The target is a bacterial transcriptional regulatory protein.

Target sequence: MAKQAGSTTRNVRGSRTGRPIMALLDLLGRRWTLRILWELREEPLTSRALRMACDEASPTVLQARLDDLREAGFVELGEGGGYGLTPLGRDLCETFMPLHRFAERWRK

Starting minibinder sequence: NPYDLTPAERREAEDAYLEVRAILPEFPEIGYRATRRKIRDLGERFIWDFERRIREARRAGDLERAQRVDNRMGLFDELIMRLLQELEELAAAQ

Structure prediction before any mutation:
Amino acid sequence: MAKQAGSTTRNVRGSRTGRPIMALLDLLGRRWTLRILWELREEPLTSRALRMACDEASPTVLQARLDDLREAGFVELGEGGGYGLTPLGRDLCETFMPLHRFAERWRK
Amino acid sequence: NPYDLTPAERREAEDAYLEVRAILPEFPEIGYRATRRKIRDLGERFIWDFERRIREARRAGDLERAQRVDNRMGLFDELIMRLLQELEELAAAQ
């Protein structure tokens, strides 16, 4: 009986080859991912507005990135057709901001 | 005419599109989300190749070649977006 009482933990660590931080870094490193997250901080945007903000990125690539971000739970498509940050996506952006500021100093 | 392409260049962009379009018949078997994902993944790989070729041309100072590749990419991108719209219409007809 005690075996079922919550001390039987079969966590996911043994069956996985990667850590969540590595999966996150892989996503964040994909083309346009960080730029999309950045542009959505102020307000939801349509795919057309995002494409304009991303230097007129290929619609095909942009849609693939938006799919990735929605699947990861950082972006959602609103009822009005605009893409916006989820609460988790906003938390990610706030967490990333110090790294963004560091990168700007680094390339100086 | 927004795509200033020779017939050979147009055929190149259309041939790449046809490779991606070959996924569309899978829709009845794998469903909308899987079909859409496959089209976008392969389409993106072609776009990355076009972009690489543009960057190489620019580094070589060959701005005319860069523009011609960019024109091909533009046509391909439009064809992929039309393909995705066609998939939407097929899904809505179910």
């Amino acid at each position: 009986m005690a075996k079922q009482a919550g001390s039987t933990t079969r966590n996911v660590r043994g069956s996985r080859t990667g850590r969540p931080i590595m999966a996150l870094l892989d996503l964040l490193g994909r083309r346009w991912t960080l730029r999309i997250l950045w542009e959505l901080r102020e307000e939801p945007l349509t795919s057309r507005a995002l494409r304009m903000a991303c230097d007129e990125a290929s619609p095909t690539v942009l849609q693939a990135r938006l799919d990735d971000l929605r699947e990861a739970g950082f972006v959602e498509l609103g009822e009005g057709g605009g893409y916006g940050l989820t609460p988790l996506g906003r938390d990610l952006c706030e967490t990333f901001m110090p790294l963004h500021r560091f990168a700007e100093r680094w390339r100086k | 005419n927004p795509y200033d392409l020779t017939p050979a260049e147009r055929r190149e962009a259309e041939d790449a599109y046809l490779e991606v379009r070959a996924i569309l018949p899978e829709f009845p078997e794998i469903g909308y989300r899987a079909t859409r994902r496959k089209i976008r993944d392969l389409g993106e790989r072609f776009i990355w190749d076009f972009e690489r070729r543009i960057r190489e041309a620019r580094r070589a100072g060959d701005l005319e070649r860069a523009q011609r590749v960019d024109n091909r990419m533009g046509l391909f991108d439009e064809l992929i977006m039309r393909l995705l719209q066609e998939l939407e219409e097929l899904a809505a007809a179910q």

All structures and changes in binding described here were computed, not measured.

The first mutant put histidine in place of the binder's Glu44 and glutamine in place of Met81. Glu44, on helix 2, had formed a salt bridge with target Arg65 and touched Val61, while Met81, on helix 3, had rested against target Pro59. Predicted binding was weaker, so the starting design remained the running best. The mutant could not be placed reliably on the target. Losing a charge pair or making a greasy contact polar could each have been responsible.

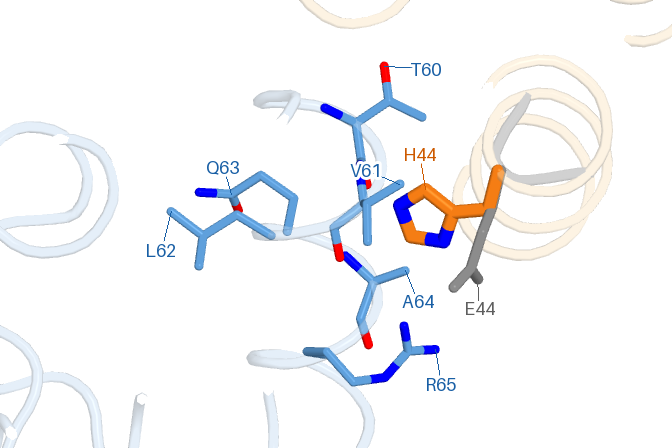
Histidine in place of Glu44 near target Val61 and Arg65, overlaid on the earlier pose, with the old side chain gray, the new one orange and target residues blue. In every panel, a dashed line is a polar contact in that particular model; some don't hold up in repeat predictions, and the text doesn't count them.

Next came valine in place of Ile47, which had leaned on target Ser58 and Val61 from helix 2, and lysine in place of Asp70, a helix 3 residue with no lasting target contact. This mutant was expected to be a far stronger binder and became the running best. Val47 kept both contacts and added target Thr60, although binder Asp77 lost a hydrogen bond to that residue's backbone. Lys70 found no partner. The smaller side chain may have fitted more snugly, but an indirect effect of the charge reversal could not be excluded.

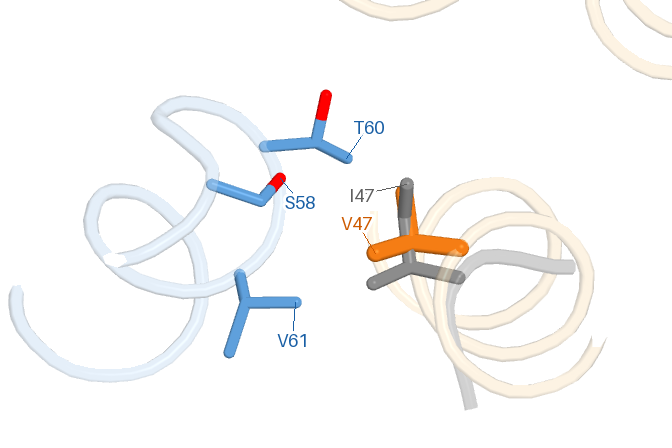
Valine in place of Ile47, beside target Ser58, Thr60 and Val61.

Helix 2 then received phenylalanine in place of Arg36 and leucine in place of Arg40. Arg36 had paired with target Asp67, while Arg40 now lay against target Ala64 and Asp67 and bridged to Asp68 and Glu71. The mutations were predicted to stabilize the complex, and both were carried forward. Phe36 rested on target Asp67 and Leu40 on target Gln63 and Ala64, while binder Arg33 picked up a salt bridge to Asp67. Nonpolar packing against the target helix may have outweighed the lost charge pairs.

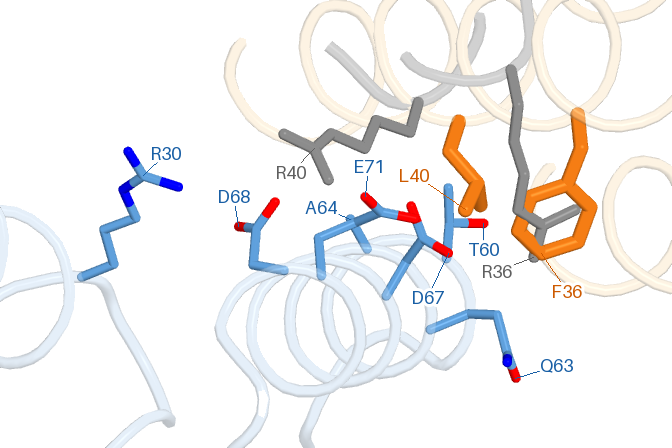
Leucine in place of Arg40 and phenylalanine in place of Arg36, with target Gln63, Ala64, Asp67, Asp68 and Glu71.

Another helix 2 mutant combined leucine in place of Gly43, which had only grazed target Thr60, with aspartate in place of Glu51, the salt-bridge partner of target Arg31. Predicted binding was far weaker. No trustworthy bound arrangement emerged. Leucine may have needed room that glycine had left free, and the shorter aspartate may have struggled to reach the arginine.

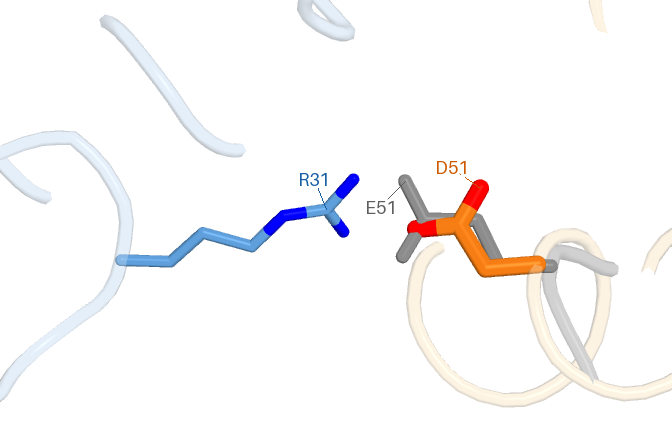
Aspartate in place of Glu51 near target Arg31, overlaid on the earlier pose.

Glutamate in place of Ala22, on helix 1, and arginine in place of Lys38, on helix 2, changed two binder positions that had no consistent contact with the target. Predicted binding was about the same, and the running best was kept. Neither new side chain engaged the target, which probably explained the indifference.

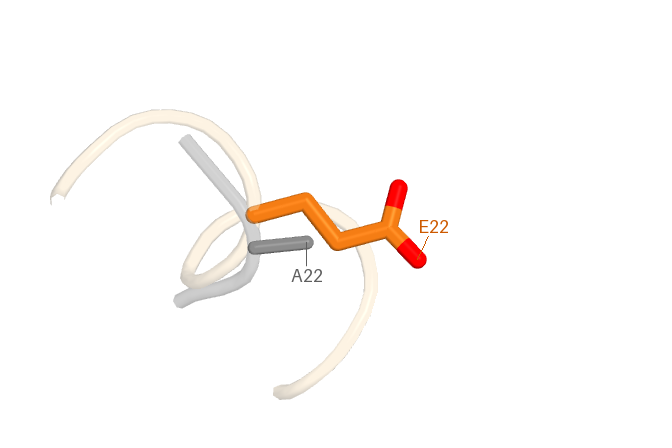
Glutamate in place of Ala22, with no target residue near enough to show.

The following mutant carried valine in place of Leu40 and arginine in place of Glu51. The leucine had covered target Gln63 and Ala64, and the glutamate had paired with target Arg31. The result was expected to be a much weaker binder. Val40 reached only Ala64, and Arg51 brought its positive charge close to that of Arg31. Reduced packing and repulsion were both plausible costs, and a few new contacts elsewhere did not make up the difference.

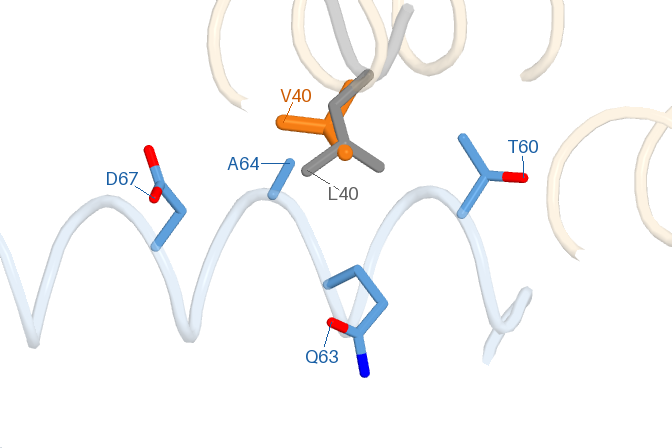
Valine in place of Leu40, among target Thr60, Gln63, Ala64 and Asp67.

Threonine in place of Gly43 and serine in place of Ile80 altered two binder neighbors of target Thr60. The glycine had brushed it, while the isoleucine had packed against it from helix 3. Together they were predicted to destabilize the complex greatly. Both new residues made only glancing contact with Thr60, and binder Val47 lost its hold on it too. The nonpolar cradle around this threonine seemed to have loosened.

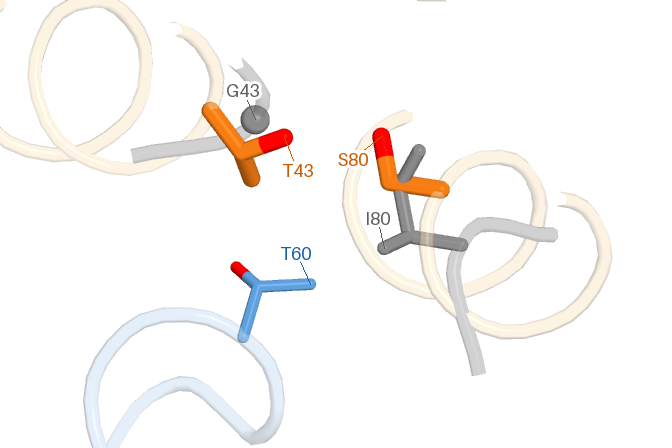
Serine in place of Ile80 and threonine in place of Gly43, around target Thr60.

Leucine in place of Tyr3, a binder loop residue with no regular target contact, was paired with arginine in place of Phe36, which had lain against target Asp67. Predicted binding was stronger, and this mutant became the running best. The restored Arg36 packed against Asp67, formed a salt bridge with it and hydrogen-bonded to target Gln63. Binder Arg37 regained a bridge to target Glu71, while binder Arg33 lost its bridges but also moved clear of the like-charged target Arg70. Since Leu3 stayed out of the interface, Arg36 was the likelier contributor, hinting that the earlier gain had owed more to Leu40 than to Phe36.

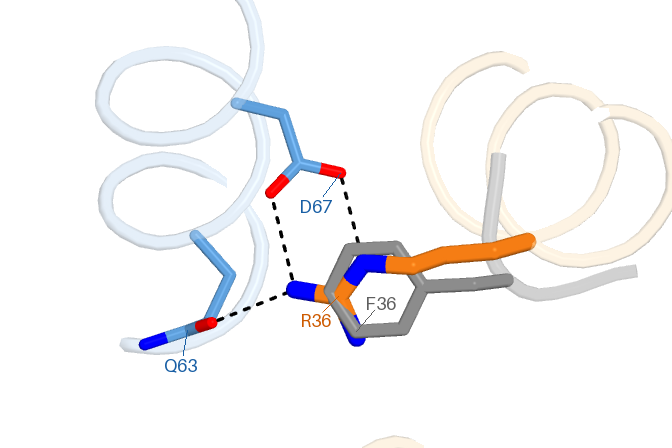
Arginine in place of Phe36, next to target Gln63 and Asp67.

Then came leucine in place of Arg36, the partner of target Gln63 and Asp67, and tryptophan in place of Leu40, which had sat on target Gln63 and Ala64. A far weaker binder was expected from this pair. Leu36 scarcely reached Asp67, whereas Trp40 kept the old contacts and extended to Asp67, and binder Arg33 recovered its salt bridges. Those additions apparently could not replace the polar bonds of Arg36, or else the large indole ring fitted awkwardly.

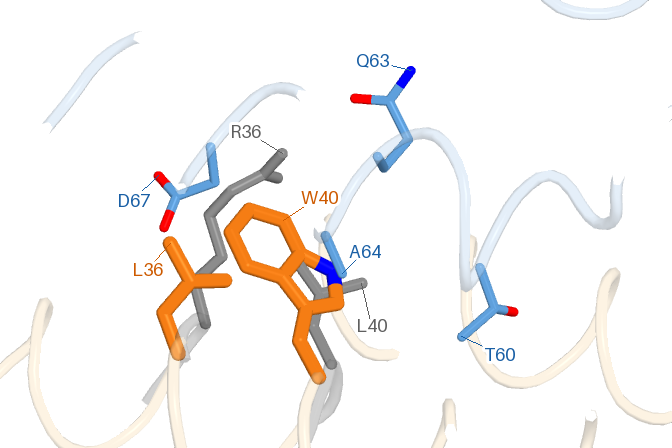
Tryptophan in place of Leu40 and leucine in place of Arg36, with target Thr60, Gln63, Ala64 and Asp67.

Glutamine in place of Gly43 was tested alongside phenylalanine in place of Met81. The glycine had skimmed target Thr60, and the methionine by now lay across target Pro59, Thr60 and Gln63. Predicted binding became much weaker. There was no dependable pose from which to read contacts, but both mutations added bulk near Thr60, so crowding was a reasonable guess.

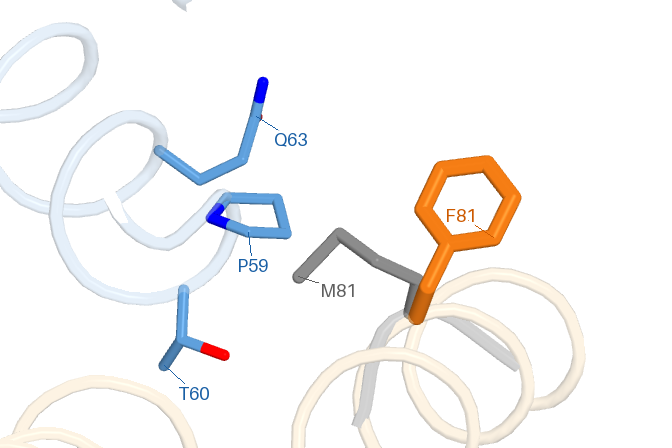
Phenylalanine in place of Met81 near target Pro59, Thr60 and Gln63, overlaid on the earlier pose.

The next mutant had phenylalanine in place of both Arg36 and Glu44. Arg36 had bonded to target Gln63 and Asp67, and Glu44 to target Arg65. This was predicted to destabilize the complex severely, and the binder's position became uncertain. Phe36 had been tolerated in an earlier running best, so suspicion fell on the loss of Glu44, or on removing both charge pairs together.

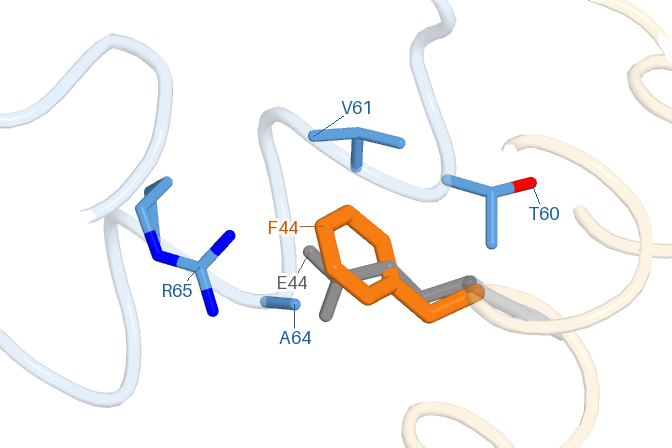
Phenylalanine in place of Glu44 near target Val61, Ala64 and Arg65, overlaid on the earlier pose.

Lysine in place of Arg37 came with asparagine in place of Gly43. The arginine had bridged from helix 2 to target Asp68 and Glu71, while the glycine had hardly met target Thr60. The mutant was expected to be a far weaker binder. Lys37 lost both acidic partners and sat near the positive target Arg30. Asn43 packed against Thr60 and hydrogen-bonded to it, and binder Glu44 gained a bridge to Arg30, yet binder Val47, Asp77 and Met81 each lost some packing. Lysine may have been a poor substitute for arginine's broad charged tip, and asparagine may have displaced its neighbors.

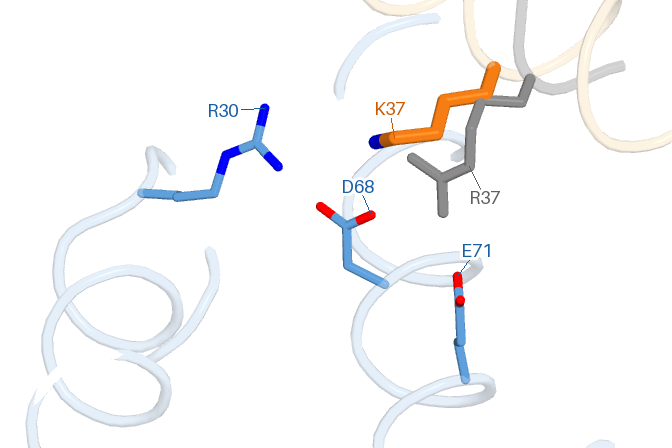
Lysine in place of Arg37, with target Arg30, Asp68 and Glu71.

On helix 3, leucine went in place of both Asp77 and Met81. Asp77 had hydrogen-bonded to target Ser58 and Thr60 and touched Pro59, while Met81 had covered target Pro59, Thr60 and Gln63. Predicted binding was far weaker. The binder adopted a different pose, with Leu77 against target Ile21 and Leu25, and Leu81 against target Leu28, Leu34 and Phe96. The move suggested that the aspartate's hydrogen bonds had helped specify the original site.

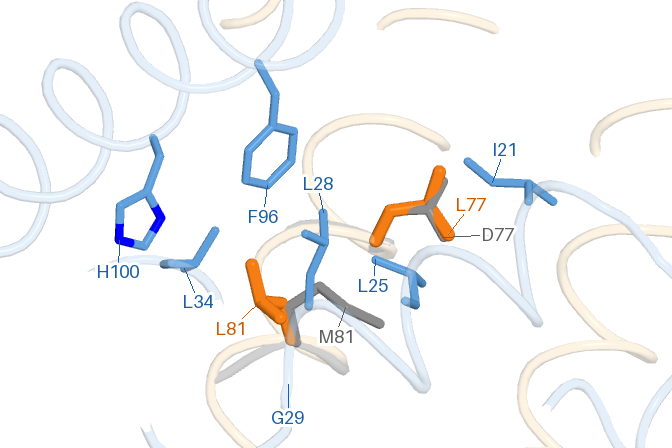
Leucine in place of Asp77 and Met81 near target Ile21, Leu25, Leu28, Leu34 and Phe96, with the old binder overlaid on the mutant's pose.

Proline in place of Val47 and histidine in place of Asp77 changed two binder residues facing the same patch. The valine had nestled against target Ser58, Thr60 and Val61, and the aspartate had hydrogen-bonded to the first two. The pair was predicted to destabilize the complex sharply. No convincing pose was found. Proline could have distorted helix 2, and histidine could have failed to reproduce the bonds of a compact carboxylate.

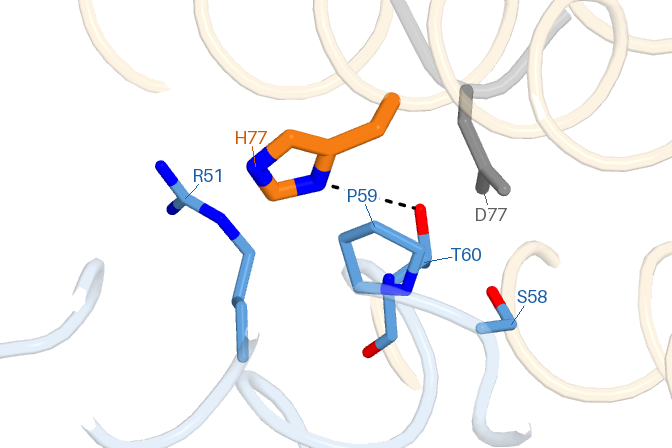
Histidine in place of Asp77, with target Arg51, Ser58, Pro59 and Thr60.

Aspartate in place of Glu44 and tyrosine in place of Glu51 altered the salt-bridge partners of target Arg65 and Arg31, respectively. This mutant was expected to be a weaker binder. Asp44 preserved the bridge to Arg65, while Tyr51 traded the pairing with Arg31 for a hydrogen bond to the backbone of target Ser58. That trade looked like the more probable cost, although the shorter acid may also have mattered.

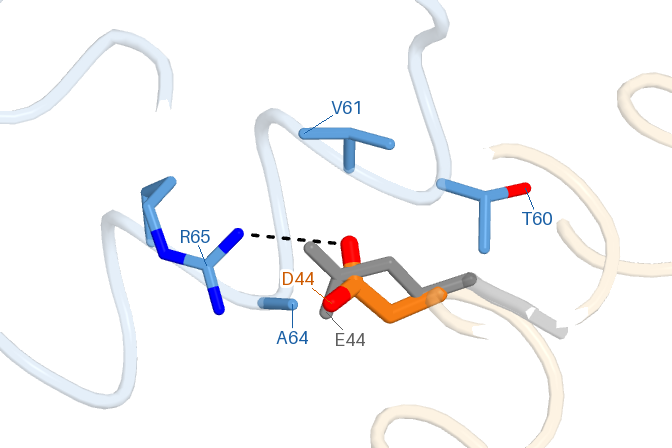
Aspartate in place of Glu44, beside target Thr60, Val61, Ala64 and Arg65.

Aspartate in place of Trp48, a helix 2 residue without a stable target contact, was combined with valine in place of Asp77, the hydrogen-bond partner of target Ser58 and Thr60. Predicted binding was much weaker, and no reliable picture of the complex emerged. Valine's side chain cannot form hydrogen bonds, which offered one explanation, though this mutant alone could not separate the mutations.

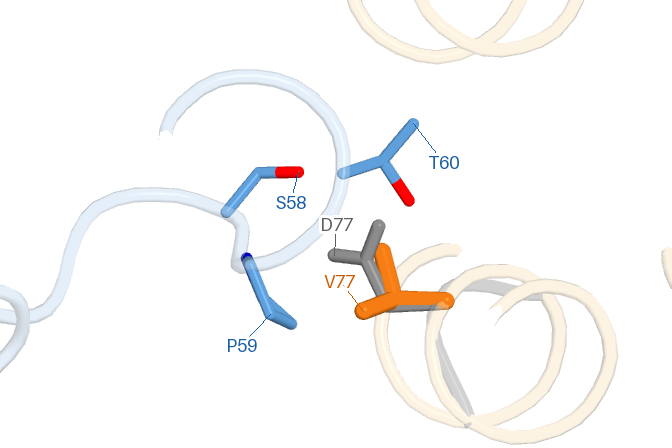
Valine in place of Asp77 near target Ser58, Pro59 and Thr60, overlaid on the earlier pose.

Aspartate in place of Trp48 appeared again, now with lysine in place of Gly74 on helix 3. Neither original binder residue had held on to the target. Predicted binding was essentially unchanged, and the running best stood. The new side chains also stayed out of contact. Because Asp48 was tolerated here, Val77 was the likely cause of the preceding loss.

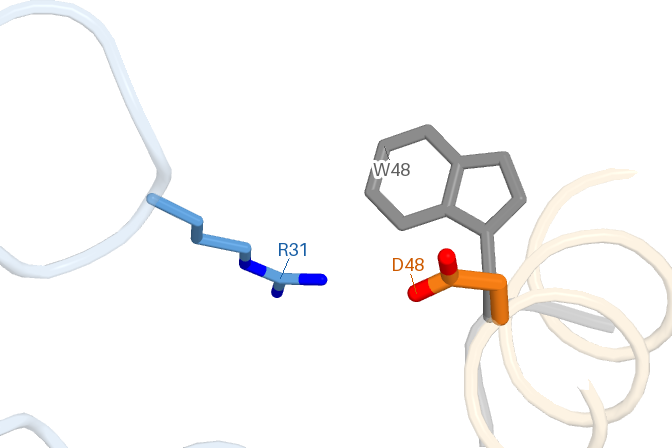
Aspartate in place of Trp48, with target Arg31.

The best design overall carried leucine in place of Tyr3, leucine in place of Arg40, valine in place of Ile47 and lysine in place of Asp70, with Arg36 restored. It was expected to be a far stronger binder than the starting design.

Final sequence: NPLDLTPAERREAEDAYLEVRAILPEFPEIGYRATRRKILDLGERFVWDFERRIREARRAGDLERAQRVKNRMGLFDELIMRLLQELEELAAAQ

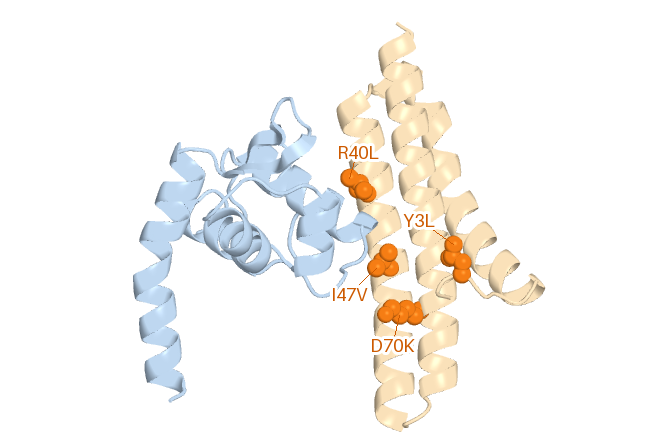
The whole final complex, with the target pale blue, the binder pale orange and side chains that differ from the start as orange spheres.

Against this target, the predictions favored a closely fitted center of moderately sized nonpolar side chains. Binder Leu40 covered target Gln63 and Ala64, while binder Val47, Ile80 and Met81 gathered around target Thr60 and its neighbors. Beside them, binder Asp77 supplied hydrogen bonds to target Ser58 and Thr60. Around that center, the predictions favored complementary charges: arginines at binder positions 36 and 37 for target Asp67, Asp68 and Glu71, and glutamates at binder positions 44 and 51 for target Arg65 and Arg31.

The changes to avoid were adding a side chain at binder Gly43, replacing Asp77 or either of those glutamates, and swapping Leu40 for the smaller valine or the bulkier tryptophan. Every mutant that did so had weaker predicted binding, as did those that altered binder Arg37, Ile80 or Met81, whereas binder positions 22, 38, 48 and 74 tolerated the substitutions tried with one another. Because the mutations came in pairs, these preferences for single positions remained inferences.